# Side-chain replacements in an antibody Fv against a DUF721 protein

The target is a DUF721 domain-containing protein from an Actinomycetota bacterium.

Target sequence: MKRVVTDFGDNGAMYAIHERWDEAVGSAISQHCRPRRLSKGELLVEVDHPGWATEVQYLEQDLLAKLVQLHPELDLRGIKVQVKRS

Starting Fv, numbered sequentially along each chain: VH: QVQLVQSGAEVKKPGASVKVSCKASGYTFTNSKINWVRQATGQGLEWMGGMIVKKGTTGYAQKFQGRVTMTTNTAISTAYMELSSLRSEDTAVYYCVRALVSIGNGLLPIYLAPWGQGTLVTVSS VL: QSVLTQPPSASGTPGQRVTISCSGSSSNIGIMSVSWYQQLPGTAPKLLIYSNNKRASGVPDRFSGSKSGTSASLAIGGLQSEDEADYYCAARDFGVPFAWVFGGGTRLTVL

Computed backbone of the complex, before any changes:
């Protein structure tokens, strides 16, 4: 079996994630939750309300599974959640 | 083929504790969100609490806080709900149920399936 | 007391269309998907409708769901005697961690 190695920089991976974000989370969630930064396989998701932080954390494994399905070439391993400072 | 099979009926005296088991099969147990819902005879469904198995985190309904404990044994794909200081009004059928996010687009299509068959707990002197 | 409000009962005759309402708030039905459960006497609840309006596998197409604002509705067309059951709406609540909220249930009688 051949191992496919995809050489994305973090900016290229973030572009790919942004392109299909609404598909991953749905339009309602995407209005309140945005991908911010990818570092060492951990995607930081920024939310605009503590209630959305709770909900994204509740759905963390499901979000990760959808992102892995949408972006099989990325080495996504986890989700972190941060509430946006205003 | 995804199944939740619960332990059998129990009869308890007031003040005792009960621990109901819920064995999962047909999927990767650590990816599950397990919830416990009870129903007294002739009454509606009442959410007691839930767990994100992989993280080991729990959330309990305020009514049961301090009396309920939800745990798992991942080696045997089993969830547990323990209710202490039992009273006669705790007589009910106790269900375990998985919360599942739909495969399609988005994260909001989340629903409860499958349900365990239920465990009757009777609290009487 | 249930967080979601359903009528306690509903009735119809065979062949009729019956609608069961479910009223919630902006923190549950308003932003979360609604699911409906059928409970036949002596059995566990069974998923009927998910994602507001999608039928679970094996559910006849005479069952349909809808959502508008903070309210949801289950409609049963071509009512049959086997539809006599209790029906529950459910949703997640945005403001309560882990929580599922249920309607109080509607007992449907087929006359």
């Amino acid at each position: 079996m051949k191992r496919v190695v995809t050489d994305f920089g973090d900016n290229g991976a973030m572009y790919a994630i942004h392109e299909r974000w609404d598909e991953a989370v749905g339009s309602a969630i995407s209005q309140h939750c945005r991908p911010r930064r990818l570092s060492k396989g951990e995607l930081l998701v920024e939310v605009d309300h503590p209630g959305w932080a709770t909900e994204v954390q509740y759905l963390e494994q499901d979000l990760l599974a959808k992102l892995v399905q949408l972006h099989p070439e990325l080495d996504l391993r986890g989700i972190k959640v941060q509430v946006k400072r205003s | 083929q995804v199944q939740l099979v619960q332990s059998g009926a129990e009869v308890k005296k007031p003040g005792a504790s009960v621990k109901v088991s819920c064995k999962a099969s047909g999927y990767t147990f650590t990816n599950s969100k397990i919830n416990w819902v009870r129903q007294a005879t002739g009454q509606g469904l009442e959410w007691m609490g839930g767990m994100i198995v992989k993280k080991g985190t729990t959330g309990y309904a305020q009514k049961f806080q301090g009396r309920v404990t939800m745990t798992t044994n991942t080696a045997i794909s089993t969830a547990y709900m323990e209710l202490s200081s039992l009273r006669s009004e705790d007589t009910a059928v106790y269900y375990c149920v998985r919360a599942l996010v739909s495969i399609g687009n988005g994260l909001l299509p989340i629903y409860l399936a499958p349900w365990g068959q239920g465990t009757l707990v009777t609290v009487s002197s | 007391q249930s967080v979601l409000t359903q009528p306690p009962s509903a009735s119809g005759t065979p062949g009729q269309r019956v609608t069961i309402s479910c009223s919630g708030s902006s923190s549950n039905i308003g932003i979360m998907s609604v699911s409906w459960y059928q409970q036949l006497p002596g059995t566990a609840p069974k998923l009927l409708i998910y994602s507001n309006n999608k039928r679970a596998s094996g559910v006849p197409d005479r069952f349909s769901g809808s959502k508008s604002g903070t309210s949801a509705s289950l409609a049963i067309g071509g009512l049959q005697s086997e539809d006599e059951a209790d029906y529950y709406c459910a949703a997640r609540d945005f403001g309560v961690p882990f929580a599922w909220v249920f309607g109080g249930g509607t007992r449907l009688t087929v006359l």

All structures and binding changes here are computed predictions, with no measurement to confirm them.

## Design 1

Replacing VH Lys55 with Arg, Ile103 with Leu and Pro109 with Asp improves predicted binding. In CDR-H2, Arg55 keeps the lysine's salt bridge to target Glu60. In CDR-H3, Leu103 loses the isoleucine's backbone hydrogen bond to target Lys66, and position 109 has no lasting contact before or after. The contacts don't explain the gain or single out one replacement. All three enter the working design.

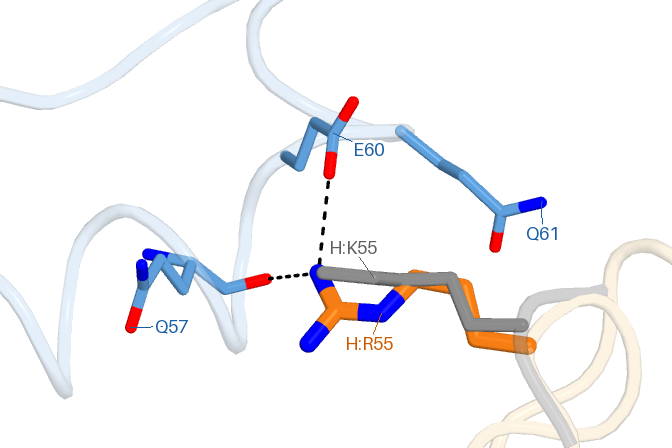
VH Lys55 to Arg near target Gln57, Glu60 and Gln61, with the old side chain gray, the new one orange and target residues blue. In every panel, a dashed line is a polar contact in that particular model; the text goes by what most predictions agree on, which may be fewer bonds.

## Design 2

VH Lys33 to Tyr, with VL Phe94 to His and Phe98 to Leu, ranks far lower than the working design. Lys33, in CDR-H1, normally pairs with target Asp62 and rests against Tyr58. In CDR-L3, Phe94 covers target Gly51 and Trp52, while Phe98 meets Tyr58. The variant cannot be placed reliably, but losing a charge and two phenyl rings plausibly undermines these contacts.

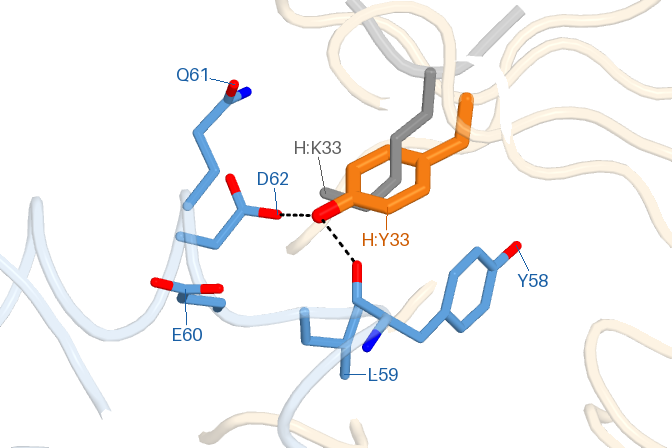
VH Lys33 to Tyr beside target Tyr58 through Asp62.

## Design 3

Combining VH Gly104 to Ser with VL Arg92 to Lys and Phe94 to Val reduces predicted binding. Ser104 only grazes target Lys66, as glycine does. In CDR-L3, Lys92 preserves arginine's salt bridge to target Glu55 and its contact with Tyr58. Val94 keeps target Trp52 but trades Gly51 for Glu55. Poorer coverage by valine is a possible cause, though nothing isolates it.

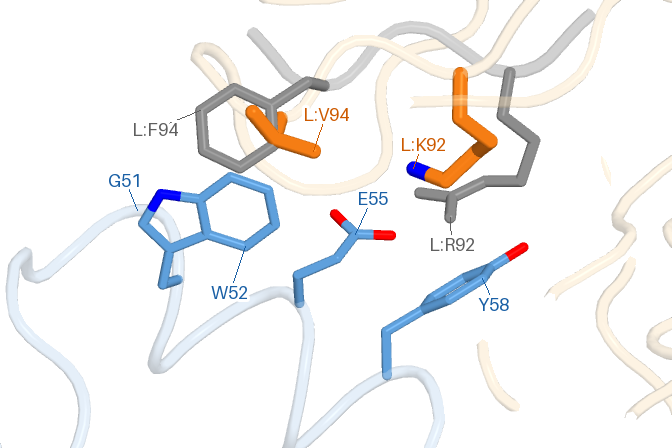
VL Phe94 to Val and Arg92 to Lys with target Gly51, Trp52, Glu55 and Tyr58.

## Design 4

On its own, VL Arg92 to Val is predicted to be severely damaging. No dependable binding mode emerges. Valine has no charge to offer target Glu55 and much less reach toward Tyr58, so the long, basic side chain probably serves as an anchor.

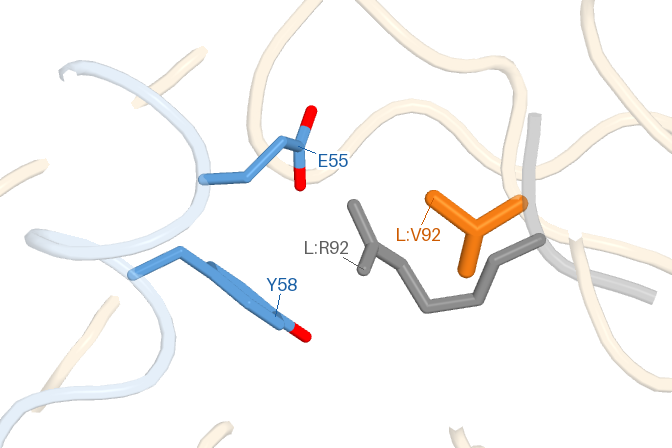
VL Arg92 to Val near target Glu55 and Tyr58.

## Design 5

With VH Lys33 to Pro, VL Met32 to Val and VL Arg92 to Glu, the predicted effect is strongly negative. Met32, in CDR-L1, only brushes target Glu55, but the other replacements remove the positive partners of target Asp62 and Glu55. Glu92 might also repel Glu55, although the pose is too uncertain to tell.

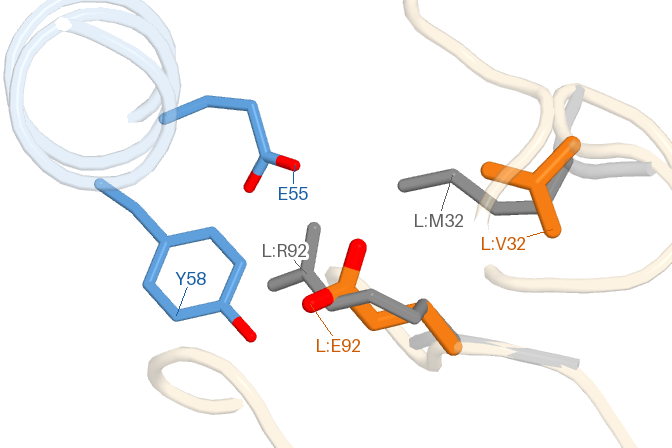
VL Arg92 to Glu and Met32 to Val, overlaid on the earlier pose, with target Glu55 and Tyr58.

## Design 6

VH Lys33 to Pro, VH Gly104 to Ser and VL Phe98 to Met together score far below the working design. Again there is no trustworthy placement. Proline cannot form a salt bridge with target Asp62, and methionine offers target Tyr58 no aromatic ring. Either loss could contribute, as could altered loop shapes.

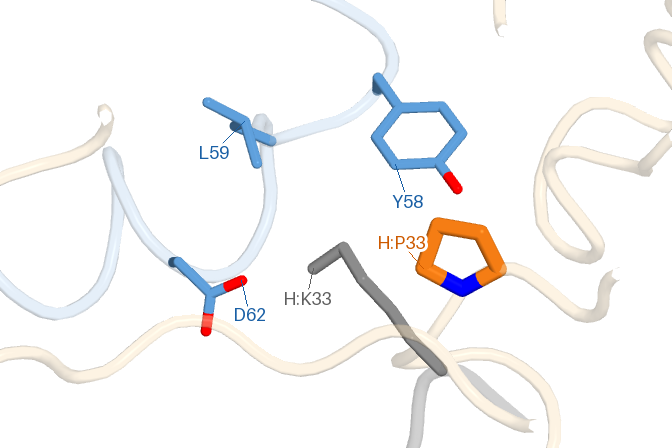
VH Lys33 to Pro beside target Tyr58, Leu59 and Asp62.

## Design 7

VH Ala99 to Leu sharply reduces predicted binding. The alanine, near the base of CDR-H3, makes no steady target contact, whereas leucine lies against target Tyr58. An added hydrophobic contact would normally look helpful, so the contacts don't account for this result.

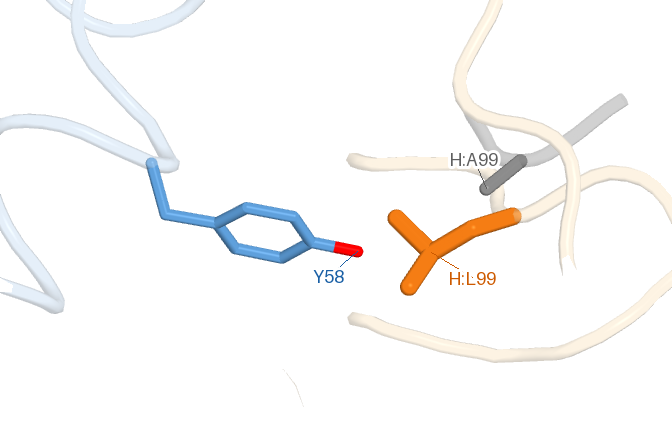
VH Ala99 to Leu next to target Tyr58.

## Design 8

The combination of VH Asn31 to Tyr, Val101 to Arg and Gly104 to Trp ranks much lower. In CDR-H1, Tyr31 skims target Gln61 just as asparagine does. Arg101 keeps valine's contact with target Asp62 and adds a salt bridge, Trp104 loses a faint contact with target Lys66, and VH Leu108 gains target Glu55. Perhaps the bulkier residues strain CDR-H3 enough to outweigh these gains.

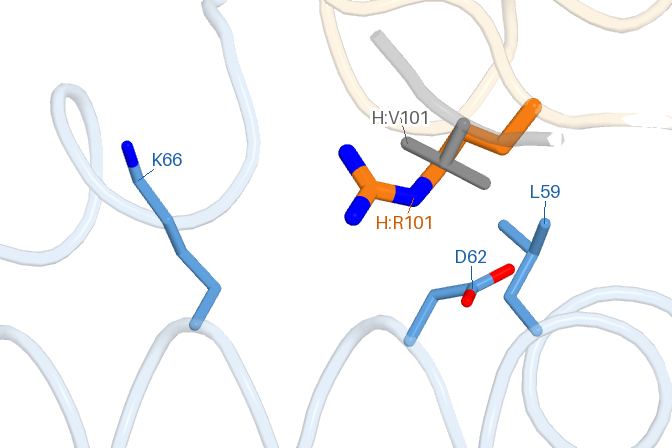
VH Val101 to Arg with target Leu59, Asp62 and Lys66.

## Design 9

For VL Phe94 to Trp, the predicted effect is negative. Tryptophan retains target Gly51 and Trp52 and also reaches the loop residue His49. The extra contact brings no net benefit, which suggests that phenylalanine's size and shape fit this patch better.

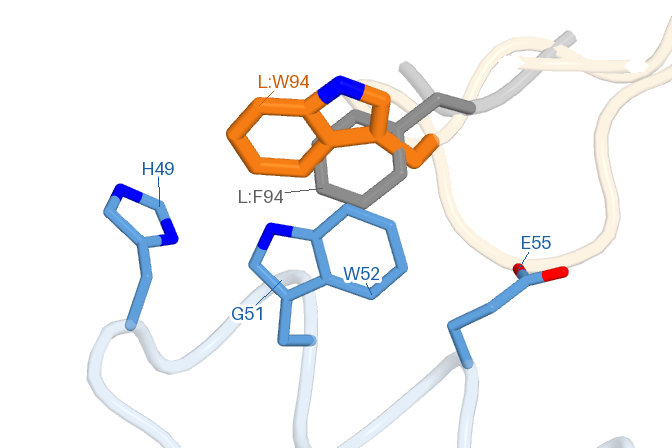
VL Phe94 to Trp among target His49, Gly51, Trp52 and Glu55.

## Design 10

VL Asp93 to Pro is predicted to be advantageous. Aspartate has no persistent target contact, and proline only just reaches target Glu55, so the benefit is probably indirect. Proline may stiffen CDR-L3 between Arg92 and Phe94, and it removes a negative charge near an acidic surface. It joins the working design.

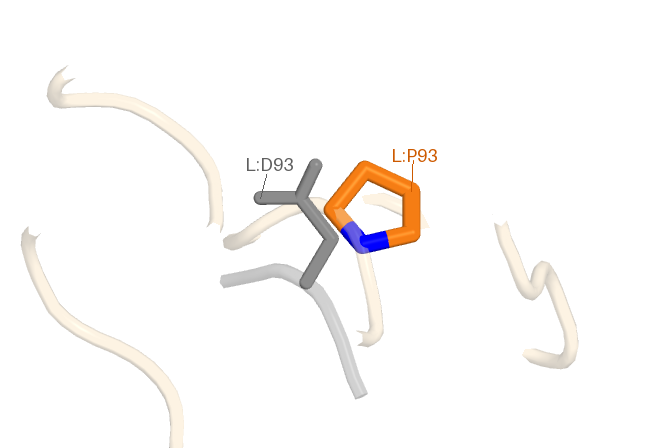
VL Asp93 to Pro, with no target residue close enough to draw.

## Design 11

VH Asn105 to Leu leaves predicted binding essentially unchanged. Asparagine brushes target Gly26, and leucine brushes Val25 as well. Meanwhile, VH Val101 loses target Leu59 and VH Leu103 loses target Leu63. This part of CDR-H3 seems able to shift at little cost. Asn105 stays.

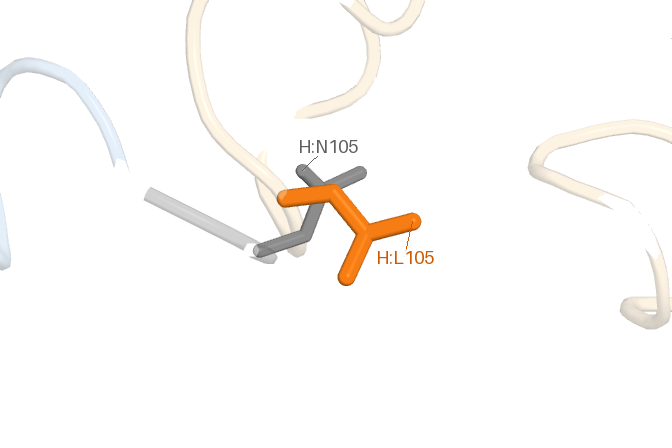
VH Asn105 to Leu, with no target residue within drawing range.

## Design 12

VH Lys33 to Trp, alongside VL Gly95 to Ala and Phe98 to Leu, scores far below the working design. There, Lys33 pairs with target Asp62 and hydrogen-bonds to the Tyr58 backbone, Phe98 contacts target Tyr58, and the Gly95 backbone hydrogen-bonds to target Glu55. The variant's placement is unreliable. Besides the lost charge and phenyl ring, alanine might disfavor a loop shape that glycine allows.

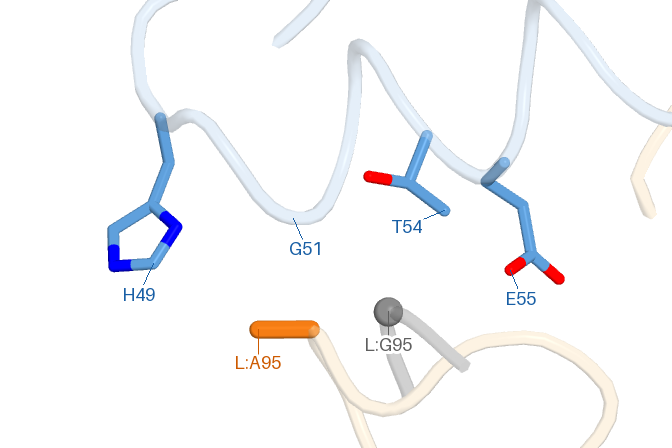
VL Gly95 to Ala near target His49, Gly51, Thr54 and Glu55.

## Design 13

VH Ala99 to Leu, now in the presence of VL Pro93, is predicted to be tolerated. Leucine touches target Tyr58 only lightly, where alanine has no steady contact, and VH Leu108 picks up target Leu59. The contrast with Design 7 may reflect the changed background or uncertainty in the predictions. Ala99 is retained.

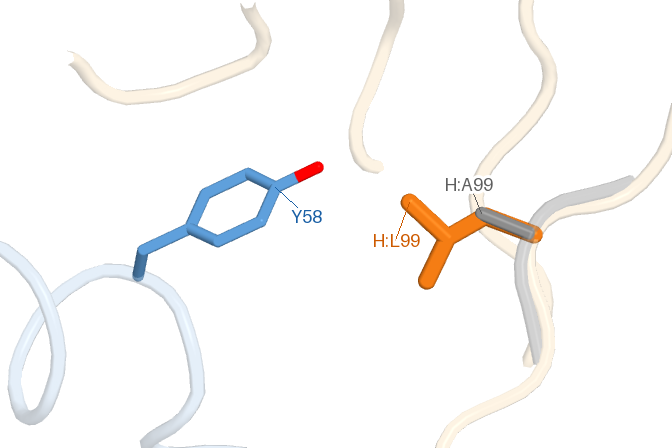
VH Ala99 to Leu alongside target Tyr58.

## Design 14

With VH Thr57 to Arg, the design ranks about level. Threonine, in CDR-H2, has no lasting target contact. Arginine reaches the fringe of target Gln57 and Tyr58 but finds no acidic partner, which may be why it adds nothing. Thr57 remains.

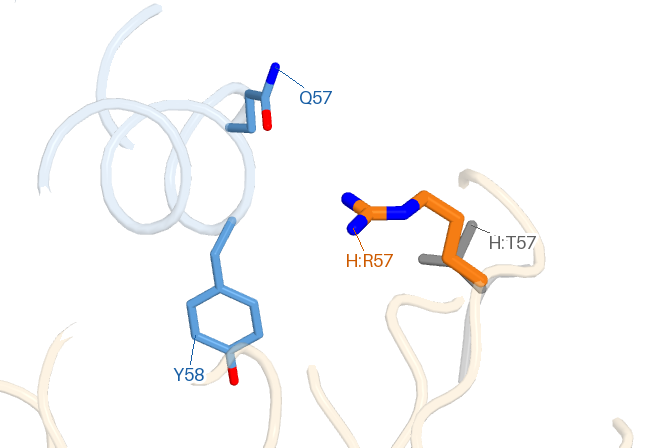
VH Thr57 to Arg near target Gln57 and Tyr58.

## Design 15

Predicted binding is about the same after VH Ala99 to Leu, Leu100 to Lys and Asn105 to Leu. Leu99 gains target Tyr58, position 100 stays out of steady contact, and position 105 exchanges a glancing contact with target Gly26 for a backbone hydrogen bond to Lys66. VH Leu107 gains target Val25 and Ile29, including a backbone bond to Val25, while VH Val101 and Leu103 lose their hold on target Leu59 and on Asp62 and Leu63, respectively. Gains and losses apparently cancel, and nothing is kept.

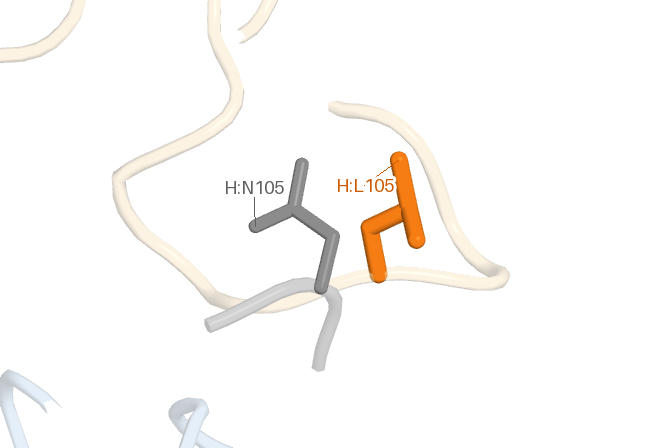
VH Asn105 to Leu, with no target residue near enough to show.

## Design 16

VH Thr57 to Arg, Leu100 to Lys and Gly104 to Asn have a roughly neutral predicted effect. Arg57 again grazes target Gln57 and Tyr58, Lys100 makes no steady contact, and Asn104 gives up glycine's light contact with target Asp22 through Gly26. VH Leu107 takes over target Asp62 and Leu63 from VH Leu103, which moves to target Lys66, and VH Val101 loses target Leu59. One leucine seems to compensate for another, and the working design stands.

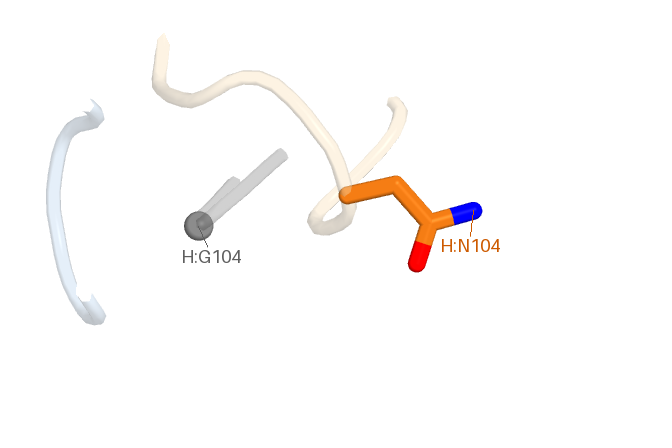
VH Gly104 to Asn, with the old binder overlaid on the new pose and no target residue close enough to draw.

## What the predictions favor

The best overall is Design 10, carrying VH Arg55, Leu103 and Asp109 and VL Pro93. It ranks far higher than the starting Fv, with moderate confidence in its modelled interface.

Final sequence: VH: QVQLVQSGAEVKKPGASVKVSCKASGYTFTNSKINWVRQATGQGLEWMGGMIVKRGTTGYAQKFQGRVTMTTNTAISTAYMELSSLRSEDTAVYYCVRALVSLGNGLLDIYLAPWGQGTLVTVSS VL: QSVLTQPPSASGTPGQRVTISCSGSSSNIGIMSVSWYQQLPGTAPKLLIYSNNKRASGVPDRFSGSKSGTSASLAIGGLQSEDEADYYCAARPFGVPFAWVFGGGTRLTVL

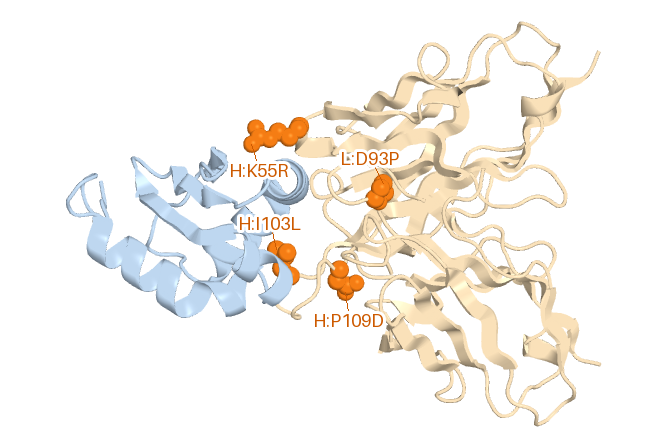
The final complex, with the target pale blue, the Fv pale orange and side chains that differ from the start as orange spheres.

The predictions favor long, positively charged side chains facing the target's helical acids: VL Arg92 at Glu55, VH Lys33 at Asp62 and VH Arg55 at Glu60. The evidence is clearest for Arg92, since Lys33 is only ever replaced in combination.

Target Tyr58 is the hub, surrounded by VH Lys33 and Ile52 and VL Arg92, Pro97 and Phe98. Nearby, target Gly51 and Trp52 suit phenylalanine at VL 94, in a loop that benefits from proline at 93 and uses the Gly95 backbone to reach target Glu55. CDR-H3 supplies aliphatic side chains, VH Val101, Leu103 and Leu108, to target Leu59, Leu63 and Ile29, and several arrangements there score alike.

The things to avoid are removing the anchoring positive charges, enlarging VL Phe94, and adding bulk merely to make another contact, which brings no predicted gain in these designs.